Client: This site on lactoylglutathione lyase from the Asgard group mixes lysines and glutamates with hydrophobic side chains and a loop bearing two amides. How can an antibody Fv suit such varied chemistry?

The target is: MHHIGIAVKDIKKSIKHHEKVLGYKLSSEIVFDSIQKCNVAMLHHPDDNKVGIELVEPVGEDAPVVNHLKKNIHLYQLAYEVENIEEVLSKARQNGSIIISKPEPSVLFNQKKIAFIFTPDRYIIEFVEK

The starting Fv is: VH: QVQLQESGPGLVKPSETLSLTCTVSGFSIEFQFMHWVRQAPGKGLEWLGVISYSGNTHYNTPFTSRLTISVDTSKNQFSLKLSSVTAADTAVYYCARLDESSTVHWGQGTLVTVSS VL: EIVLTQSPDFQSVTPKEKVTITCRASQSVNRALHWYQQKPDQSPKLLIKHASTLESGIPSRFSGSGSGTDFTLTINSLEAEDAATYYCQQSFSDPRTFGQGTKLEIK

Modelled complex:
């Protein structure tokens, strides 16, 4: 598992809360993700930094995550590292997942390819290619 | 107007501590990652390390025992201390914001000479 | 540590010529490779970010290409003001590293 995505209303306040209360540290810039239309940032805990938290703040009313926030659904996504993103997307499509986005370079993950699927169980998975 | 300005002594004696401050204007360093890079005369660029606004650091491996980077967000400043300097530490020292997803800014650099 | 090797180290060039500078990474940096220009007594100036994206205010005669381990900076019609040292730099992993530099001079 690479990270857990959390939808938030105010990314700066959320960063400070996670730092103060849970001992997380900001591990990335706050960057705009044009695919999701959100500000995003990564946090890691210094005692266990294998799985990060990605905070996702909508920019504008047309960001996909706005509907999640209106319904108080804040655990937004799970993300996994994969060796070959095209192969995983093909397998996901063949097994009933909906491809939400084609592979695109990630501003947050050093230009690694990312893509999103919607599973048959109706939640979002992100893939991050190694 | 974005400006990063390095300041500190231009001459440091061998075995002493090199100390520099970067004063930032035109943007807040809050939620930012700020970098130090140096360049020996006639040589290439060498990354020294990075600090987050909350004080989390990562140093280039050769410097881990000698380098301290610190930050004071209330003054919009961050600083560098390099202990036990030798002539090999003579360089132009740059502070920088290196956020290629947004903006990249370099200070003008300050020459620090290590000499008796 | 990711080593970046530039070629050539030095080139003397006539105005209006096409100039190509290469950068080879010791391991993949995906597209997290950037190009800088540095003139004497000046700070490095970002030209190209993420392999091929031209930084705002940089003339269109500059272009970049590549991904993975092999990258190219191209100056399509050299002007006198382009005499400088050029560096590639990777941000894929810490420590950030730079190539050794390529010095361009005008004949």
């Amino acid at each position: 598992m690479h990270h857990i995505g959390i939808a938030v209303k105010d990314i700066k306040k959320s960063i400070k809360h996670h730092e103060k209360v849970l001992g997380y540290k900001l591990s990335s810039e706050i960057v705009f993700d044009s695919i999701q239309k959100c500000n995003v940032a990564m946090l890691h805990h210094p005692d266990d930094n294998k799985v990060g938290i990605e905070l996702v703040e909508p920019v504008g009313e047309d960001a996909p995550v706005v509907n999640h926030l209106k319904k108080n659904i804040h655990l937004y996504q799970l993300a996994y590292e994969v060796e070959n993103i095209e192969e995983v997307l093909s397998k996901a499509r063949q097994n009933g997942s909906i491809i939400i986005s084609k592979p695109e370079p990630s501003v947050l993950f050093n230009q690694k390819k990312i893509a999103f699927i919607f599973t048959p169980d109706r939640y979002i998975i992100e893939f991050v290619e190694k | 107007q974005v400006q990063l300005q390095e300041s500190g002594p231009g001459l440091v004696k061998p075995s002493e501590t090199l100390s520099l401050t970067c004063t930032v204007s035109g943007f807040s360093i809050e939620f930012q990652f700020m970098h130090w890079v140096r360049q020996a005369p006639g040589k290439g660029l060498e990354w020294l390390g990075v600090i987050s606004y909350s004080g989390n650091t990562h140093y280039n491996t050769p410097f881990t025992s000698r380098l301290t980077i610190s930050v004071d967000t209330s003054k919009n400043q961050f600083s560098l201390k390099l202990s036990s300097v030798t002539a090999a530490d003579t360089a132009v020292y740059y502070c920088a914001r290196l956020d290629e997803s947004s903006t990249v800014h370099w200070g003008q650099g300050t020459l620090v000479t290590v000499s008796s | 540590e990711i080593v970046l090797t530039q070629s050539p180290d030095f080139q003397s060039v006539t105005p209006k010529e096409k100039v190509t500078i290469t950068c080879r990474a010791s391991q993949s940096v995906n597209r997290a490779l950037h190009w800088y220009q540095q003139k004497p007594d000046q700070s490095p100036k970002l030209l190209i970010k993420h392999a091929s994206t031209l930084e705002s205010g940089i003339p269109s005669r500059f272009s970049g290409s590549g991904s993975g381990t092999d990258f190219t900076l191209t100056i399509n019609s050299l002007e006198a003001e382009d005499a400088a040292t050029y560096y590639c730099q990777q941000s894929f992993s810490d420590p950030r590293t730079f190539g050794q530099g390529t010095k361009l001079e005008i004949k």

Consultant: The structures and binding effects here, however plausible, are computed rather than measured. H: and L: mark the binder's heavy and light chains, and target residues have no prefix. Numbering is sequential along each chain. Each step modifies the incumbent, the best design so far.

Client: Take H:F33Y + L:S91V. H:F33 lies along L26, S27, S28 and E29, with a backbone hydrogen bond to E29, while L:S91 grazes N110. Should I expect binding to stay intact or change?

Consultant: Expect a change, much for the worse. No reliable pose emerges, and neither replacement can be blamed separately.

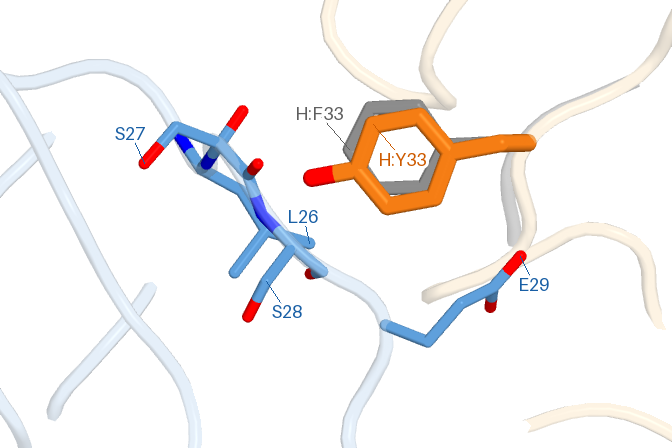
H:F33Y is overlaid on the earlier pose beside L26, S27, S28 and E29, with the old side chain gray, the new orange and target residues blue. Throughout, dashed lines are the polar contacts of just the one model drawn; some don't hold up in repeat predictions, and the text doesn't count them.

Client: H:F31, in CDR-H1, nestles against K12, I15, K16 and I30. Does binding rise after H:F31I?

Consultant: No, predicted binding falls steeply, leaving no trustworthy pose. Isoleucine is hydrophobic too, so this patch probably needs the ring's broad, flat shape.

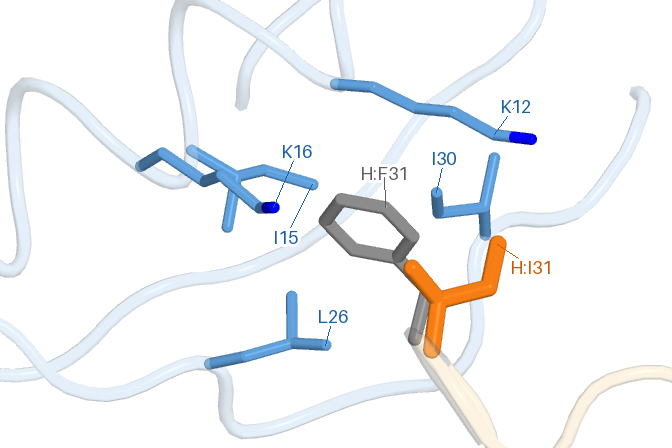
H:F31I is overlaid on the earlier pose among K12, I15, K16, L26 and I30.

Client: H:Q32 only brushes E29, as L:N30 does N110 and K112. What does H:Q32K + L:N30L do to the interaction?

Consultant: It tightens the modelled interaction and becomes the incumbent. H:K32 rests against E29, and L:L30 against K112. Elsewhere, H:R97 gains a salt bridge to E29 and H:Y53 settles against E19. Positive charge near a glutamate may help, as may leucine beside lysine's hydrocarbon stem, but their shares are unknown.

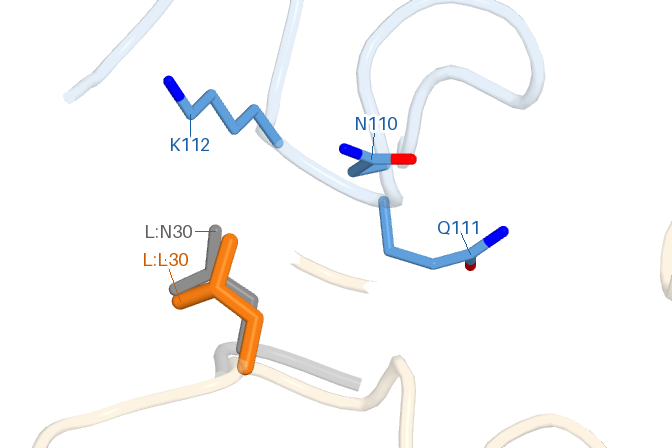
L:N30L appears with N110, Q111 and K112.

Client: H:S54, in CDR-H2, hydrogen-bonds to E19. Is binding up, down or flat after H:S54I?

Consultant: Down, in the prediction. Isoleucine touches E19 without the hydrogen bond. H:S101 gains a bond to the V107 backbone, but L:F92 loses its N110 bond and K112 contact. A bulky, greasy group probably suits this carboxylate poorly.

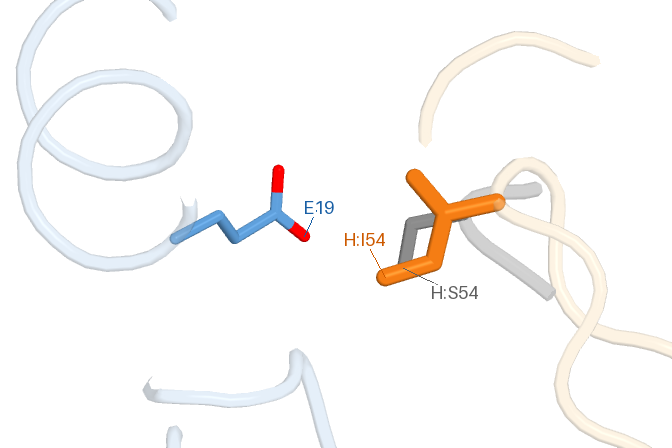
H:S54I appears beside E19.

Client: L:F92, in CDR-L3, contacts N110 and K112, with a backbone hydrogen bond to N110. How does L:F92Y bind compared with the incumbent?

Consultant: Its computed binding is about the same, so phenylalanine stays. Tyrosine loses K112 but keeps both N110 interactions, plausibly because the ring and backbone are preserved.

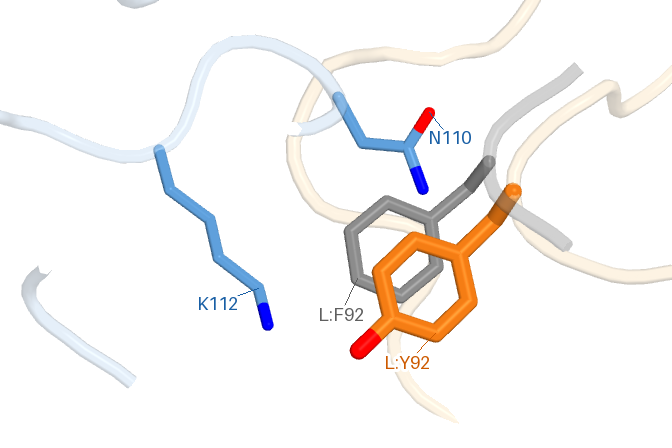
L:F92Y appears with N110 and K112.

Client: Consider H:S54L + H:D99N + L:R31Y. H:S54 bonds to E19, H:D99 sits against the like-charged E29, and L:R31 touches Q111. Should I expect binding to change?

Consultant: Yes, it is predicted to worsen. H:N99 hydrogen-bonds to E29, H:L54 merely touches E19, and L:Y31 still meets Q111. Hydrogen bonds also form from H:N56 to K25 and L:H50 to Q111, while packing is lost between H:Y53 and E19 and between L:F92 and K112. Given H:S54I, I suspect the leucine, though it is not isolated.

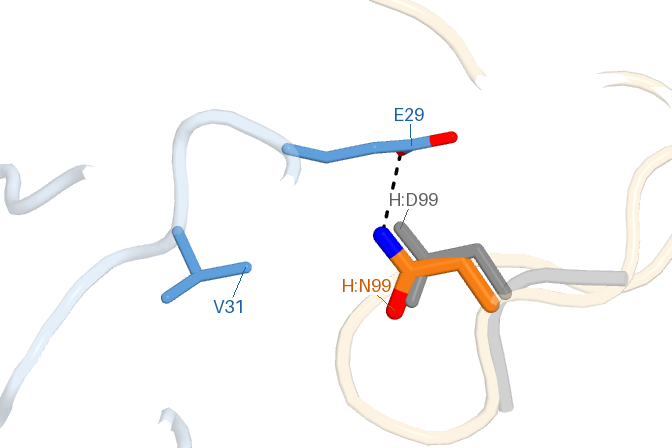
H:D99N appears with E29 and V31.

Client: H:F31 covers the patch around I15, H:R97 pairs with E29, and H:D99 abuts that same glutamate. Does binding rise after H:F31L + H:R97I + H:D99P?

Consultant: No, it drops sharply in the prediction, with no dependable pose. Losing the ring, losing the salt bridge or constraining CDR-H3 with proline could each contribute.

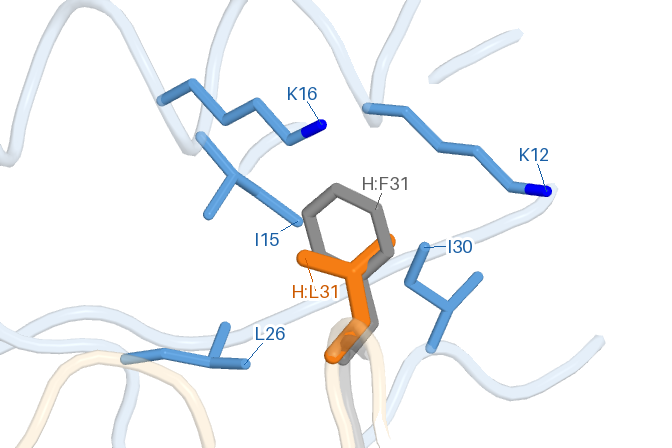
H:F31L appears among K12, I15, K16, L26 and I30.

Client: Tell me what H:F31Y + H:S54Y + L:R31Y does to the interaction. The old residues meet the I15 patch, E19 and Q111, respectively.

Consultant: It greatly loosens the predicted interaction. Three tyrosines may crowd the interface, but the binder's placement is too uncertain for contacts to explain the loss.

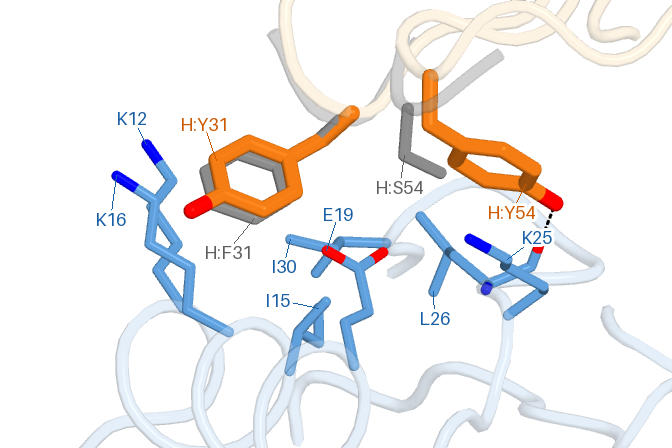
H:F31Y + H:S54Y appears with K12, I15, K16, E19, K25, L26 and I30.

Client: H:N56, in CDR-H2, leans on K25. Up, down or flat after H:N56D?

Consultant: Roughly flat, as computed, so the incumbent stands. Aspartate touches K25 without forming a salt bridge. H:S101 gains a bond to the V107 backbone, while H:S54 loses its E19 bond and L:F92 leaves K112. Neighbouring opposite charges apparently guarantee no gain.

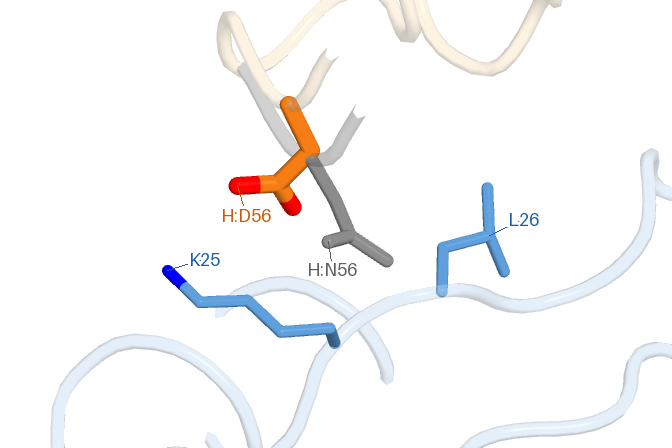
H:N56D appears beside K25 and L26.

Client: L:A32, in CDR-L1, has no consistent target contact. How does L:A32N compare with the incumbent?

Consultant: It is predicted to bind more tightly and takes over as incumbent. Asparagine reaches N110 and Q111 and hydrogen-bonds to the N110 backbone. Its short amide seems to span a gap that alanine leaves open.

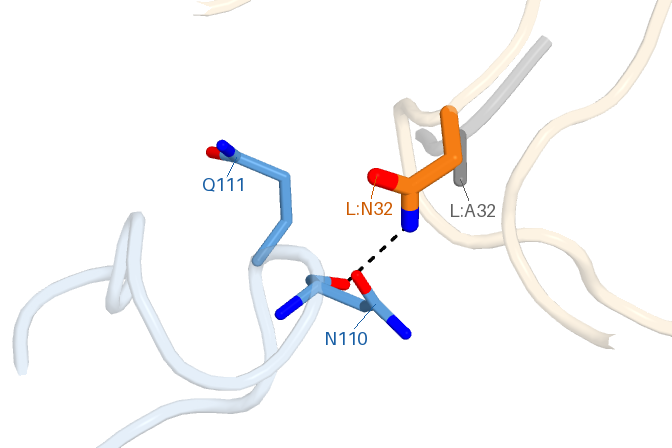
L:A32N appears with N110 and Q111.

Client: In this background, L:F92 still bonds to N110 and contacts N110 and K112. Should I expect L:F92Y to leave binding intact?

Consultant: Yes, predicted binding is about level, and the replacement is not kept. Tyrosine retains those contacts, although L:L30 loses touch with Q111. The hydroxyl again seems to add little.

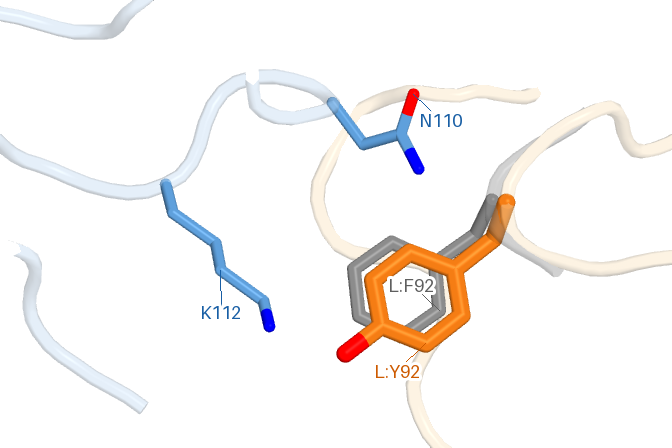
L:F92Y is drawn beside N110 and K112.

Client: L:N32 touches N110 and Q111 and bonds to the N110 backbone. Does binding rise after L:N32Y?

Consultant: No, modelled binding falls a long way. Tyrosine touches N110 but loses the bond and Q111. L:F92 also loses its hold on N110, and L:L30 on Q111, though H:K32 picks up contact with E29. The ring is probably too large, disturbing its neighbours' fit.

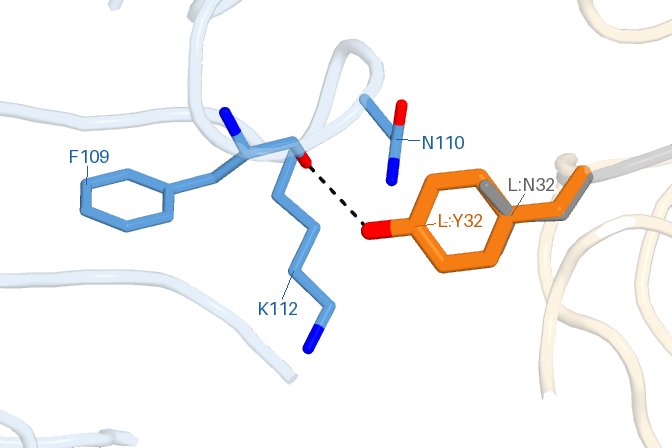
L:N32Y appears with F109, N110 and K112, with the old binder overlaid on the new pose.

Client: H:F33 lines the stretch from L26 to E29, and L:N32 holds N110 and Q111. What does H:F33N + L:N32H do to the interaction?

Consultant: It loosens the computed interaction severely, and no credible pose remains. Removing a broad ring and enlarging a well-fitting amide could both hurt, but this step cannot separate them.

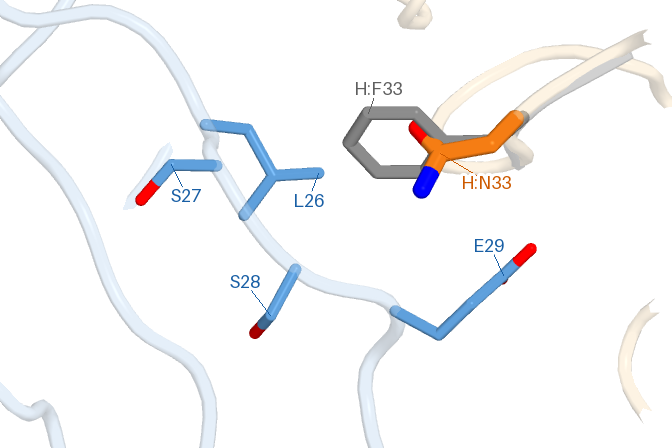
H:F33N is overlaid on the earlier pose beside L26, S27, S28 and E29.

Client: H:Y53 bonds to E19 and rests on E19 and L26, H:R97 bridges to E29, and L:H50 touches Q111. Up, down or flat after H:Y53N + H:R97K + L:H50Q?

Consultant: Far down, by prediction, with no pose firm enough to interpret. Asparagine may lack tyrosine's reach, and lysine keeps arginine's charge without its geometry, but the cause is unresolved.

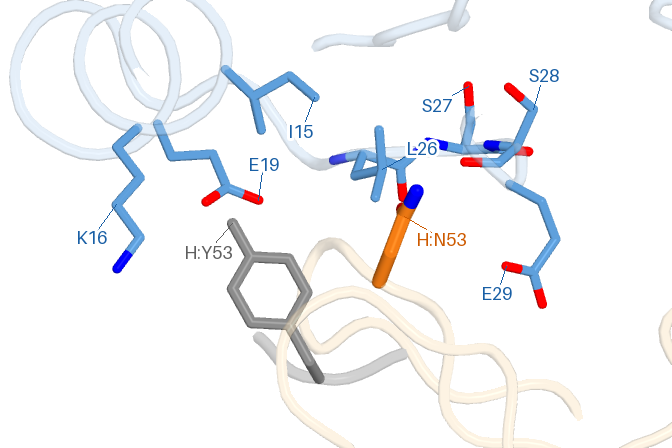
H:Y53N is overlaid on the earlier pose near I15, K16, E19 and L26 through E29.

Client: L:R31 now just skims Q111, L:N32 engages N110 and Q111, and L:S91 grazes N110. How does L:R31L + L:N32D + L:S91Y compare with the incumbent?

Consultant: It is expected to bind far more weakly and cannot be placed reliably. Charged aspartate cannot donate a side-chain hydrogen bond as asparagine can, and tyrosine may crowd N110. Neither explanation is tested alone.

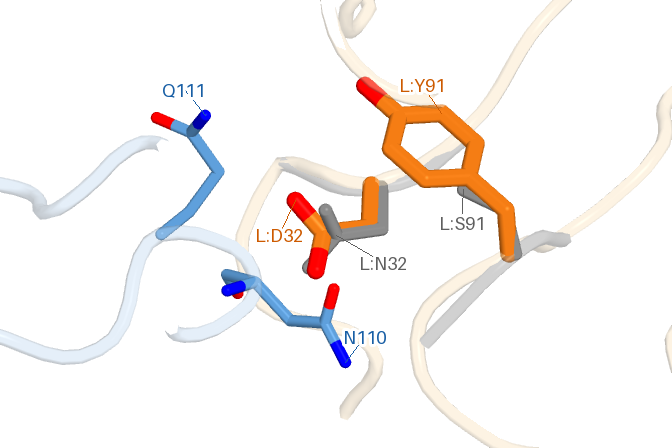
L:N32D + L:S91Y is overlaid on the earlier pose beside N110 and Q111.

Client: H:N56 touches K25, H:D99 still presses against E29, and H:S102 has no lasting contact. Should I expect H:N56D + H:D99N + H:S102T to change binding?

Consultant: Yes, predicted binding improves, making this the incumbent. H:N99 hydrogen-bonds to E29, H:D56 stays on K25, and H:T102 brushes V31. H:F31 adds L26 and H:K32 meets E29, while H:S54 loses its E19 bond and L:L30 leaves Q111. Relief of charge repulsion is a plausible reason, but H:D99N is never tested alone, and it also appears in the losing step with H:S54L.

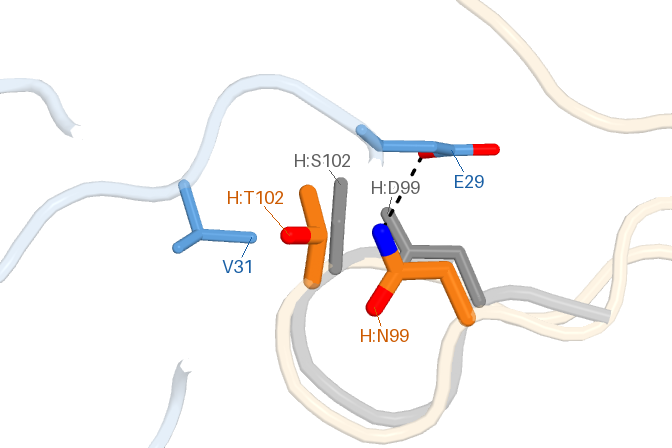
H:D99N + H:S102T appears with E29 and V31.

Client: Which design comes out best overall?

Consultant: This incumbent, carrying H:Q32K + H:N56D + H:D99N + H:S102T + L:N30L + L:A32N. It is predicted to bind far better than the start, with moderate confidence in its modelled interface.

Its sequence is: VH: QVQLQESGPGLVKPSETLSLTCTVSGFSIEFKFMHWVRQAPGKGLEWLGVISYSGDTHYNTPFTSRLTISVDTSKNQFSLKLSSVTAADTAVYYCARLNESTTVHWGQGTLVTVSS VL: EIVLTQSPDFQSVTPKEKVTITCRASQSVLRNLHWYQQKPDQSPKLLIKHASTLESGIPSRFSGSGSGTDFTLTINSLEAEDAATYYCQQSFSDPRTFGQGTKLEIK

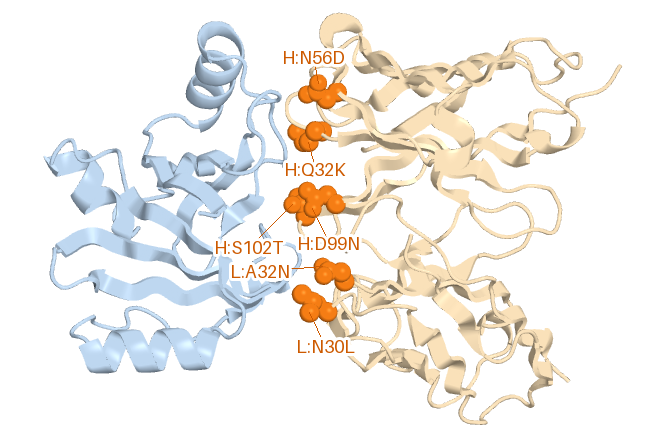
The whole final complex shows the target in pale blue, the binder in pale orange and the side chains differing from the start as orange spheres.

Client: So what does this target want from a binder?

Consultant: The predictions favor phenylalanine at H:31, against the patch around I15, and at H:33, along L26 to E29, though the evidence for H:33 comes only from combined replacements. Around E29 they favor positive charges and hydrogen-bond donors: H:K32, H:R97 and a neutral H:N99 in place of an acid. H:E30 pairs with K16 but is untested, and H:Y53 supplies a ring and a hydrogen bond at E19.

On the light chain, they favor a compact amide at L:32 to reach the N110 backbone, flanked by L:L30 on K112, L:H50 on Q111 and either phenylalanine or tyrosine at L:92. They argue against trading the H:31 ring for a branched side chain, putting hydrophobic bulk at H:54 beside E19, or forcing a large ring into L:32.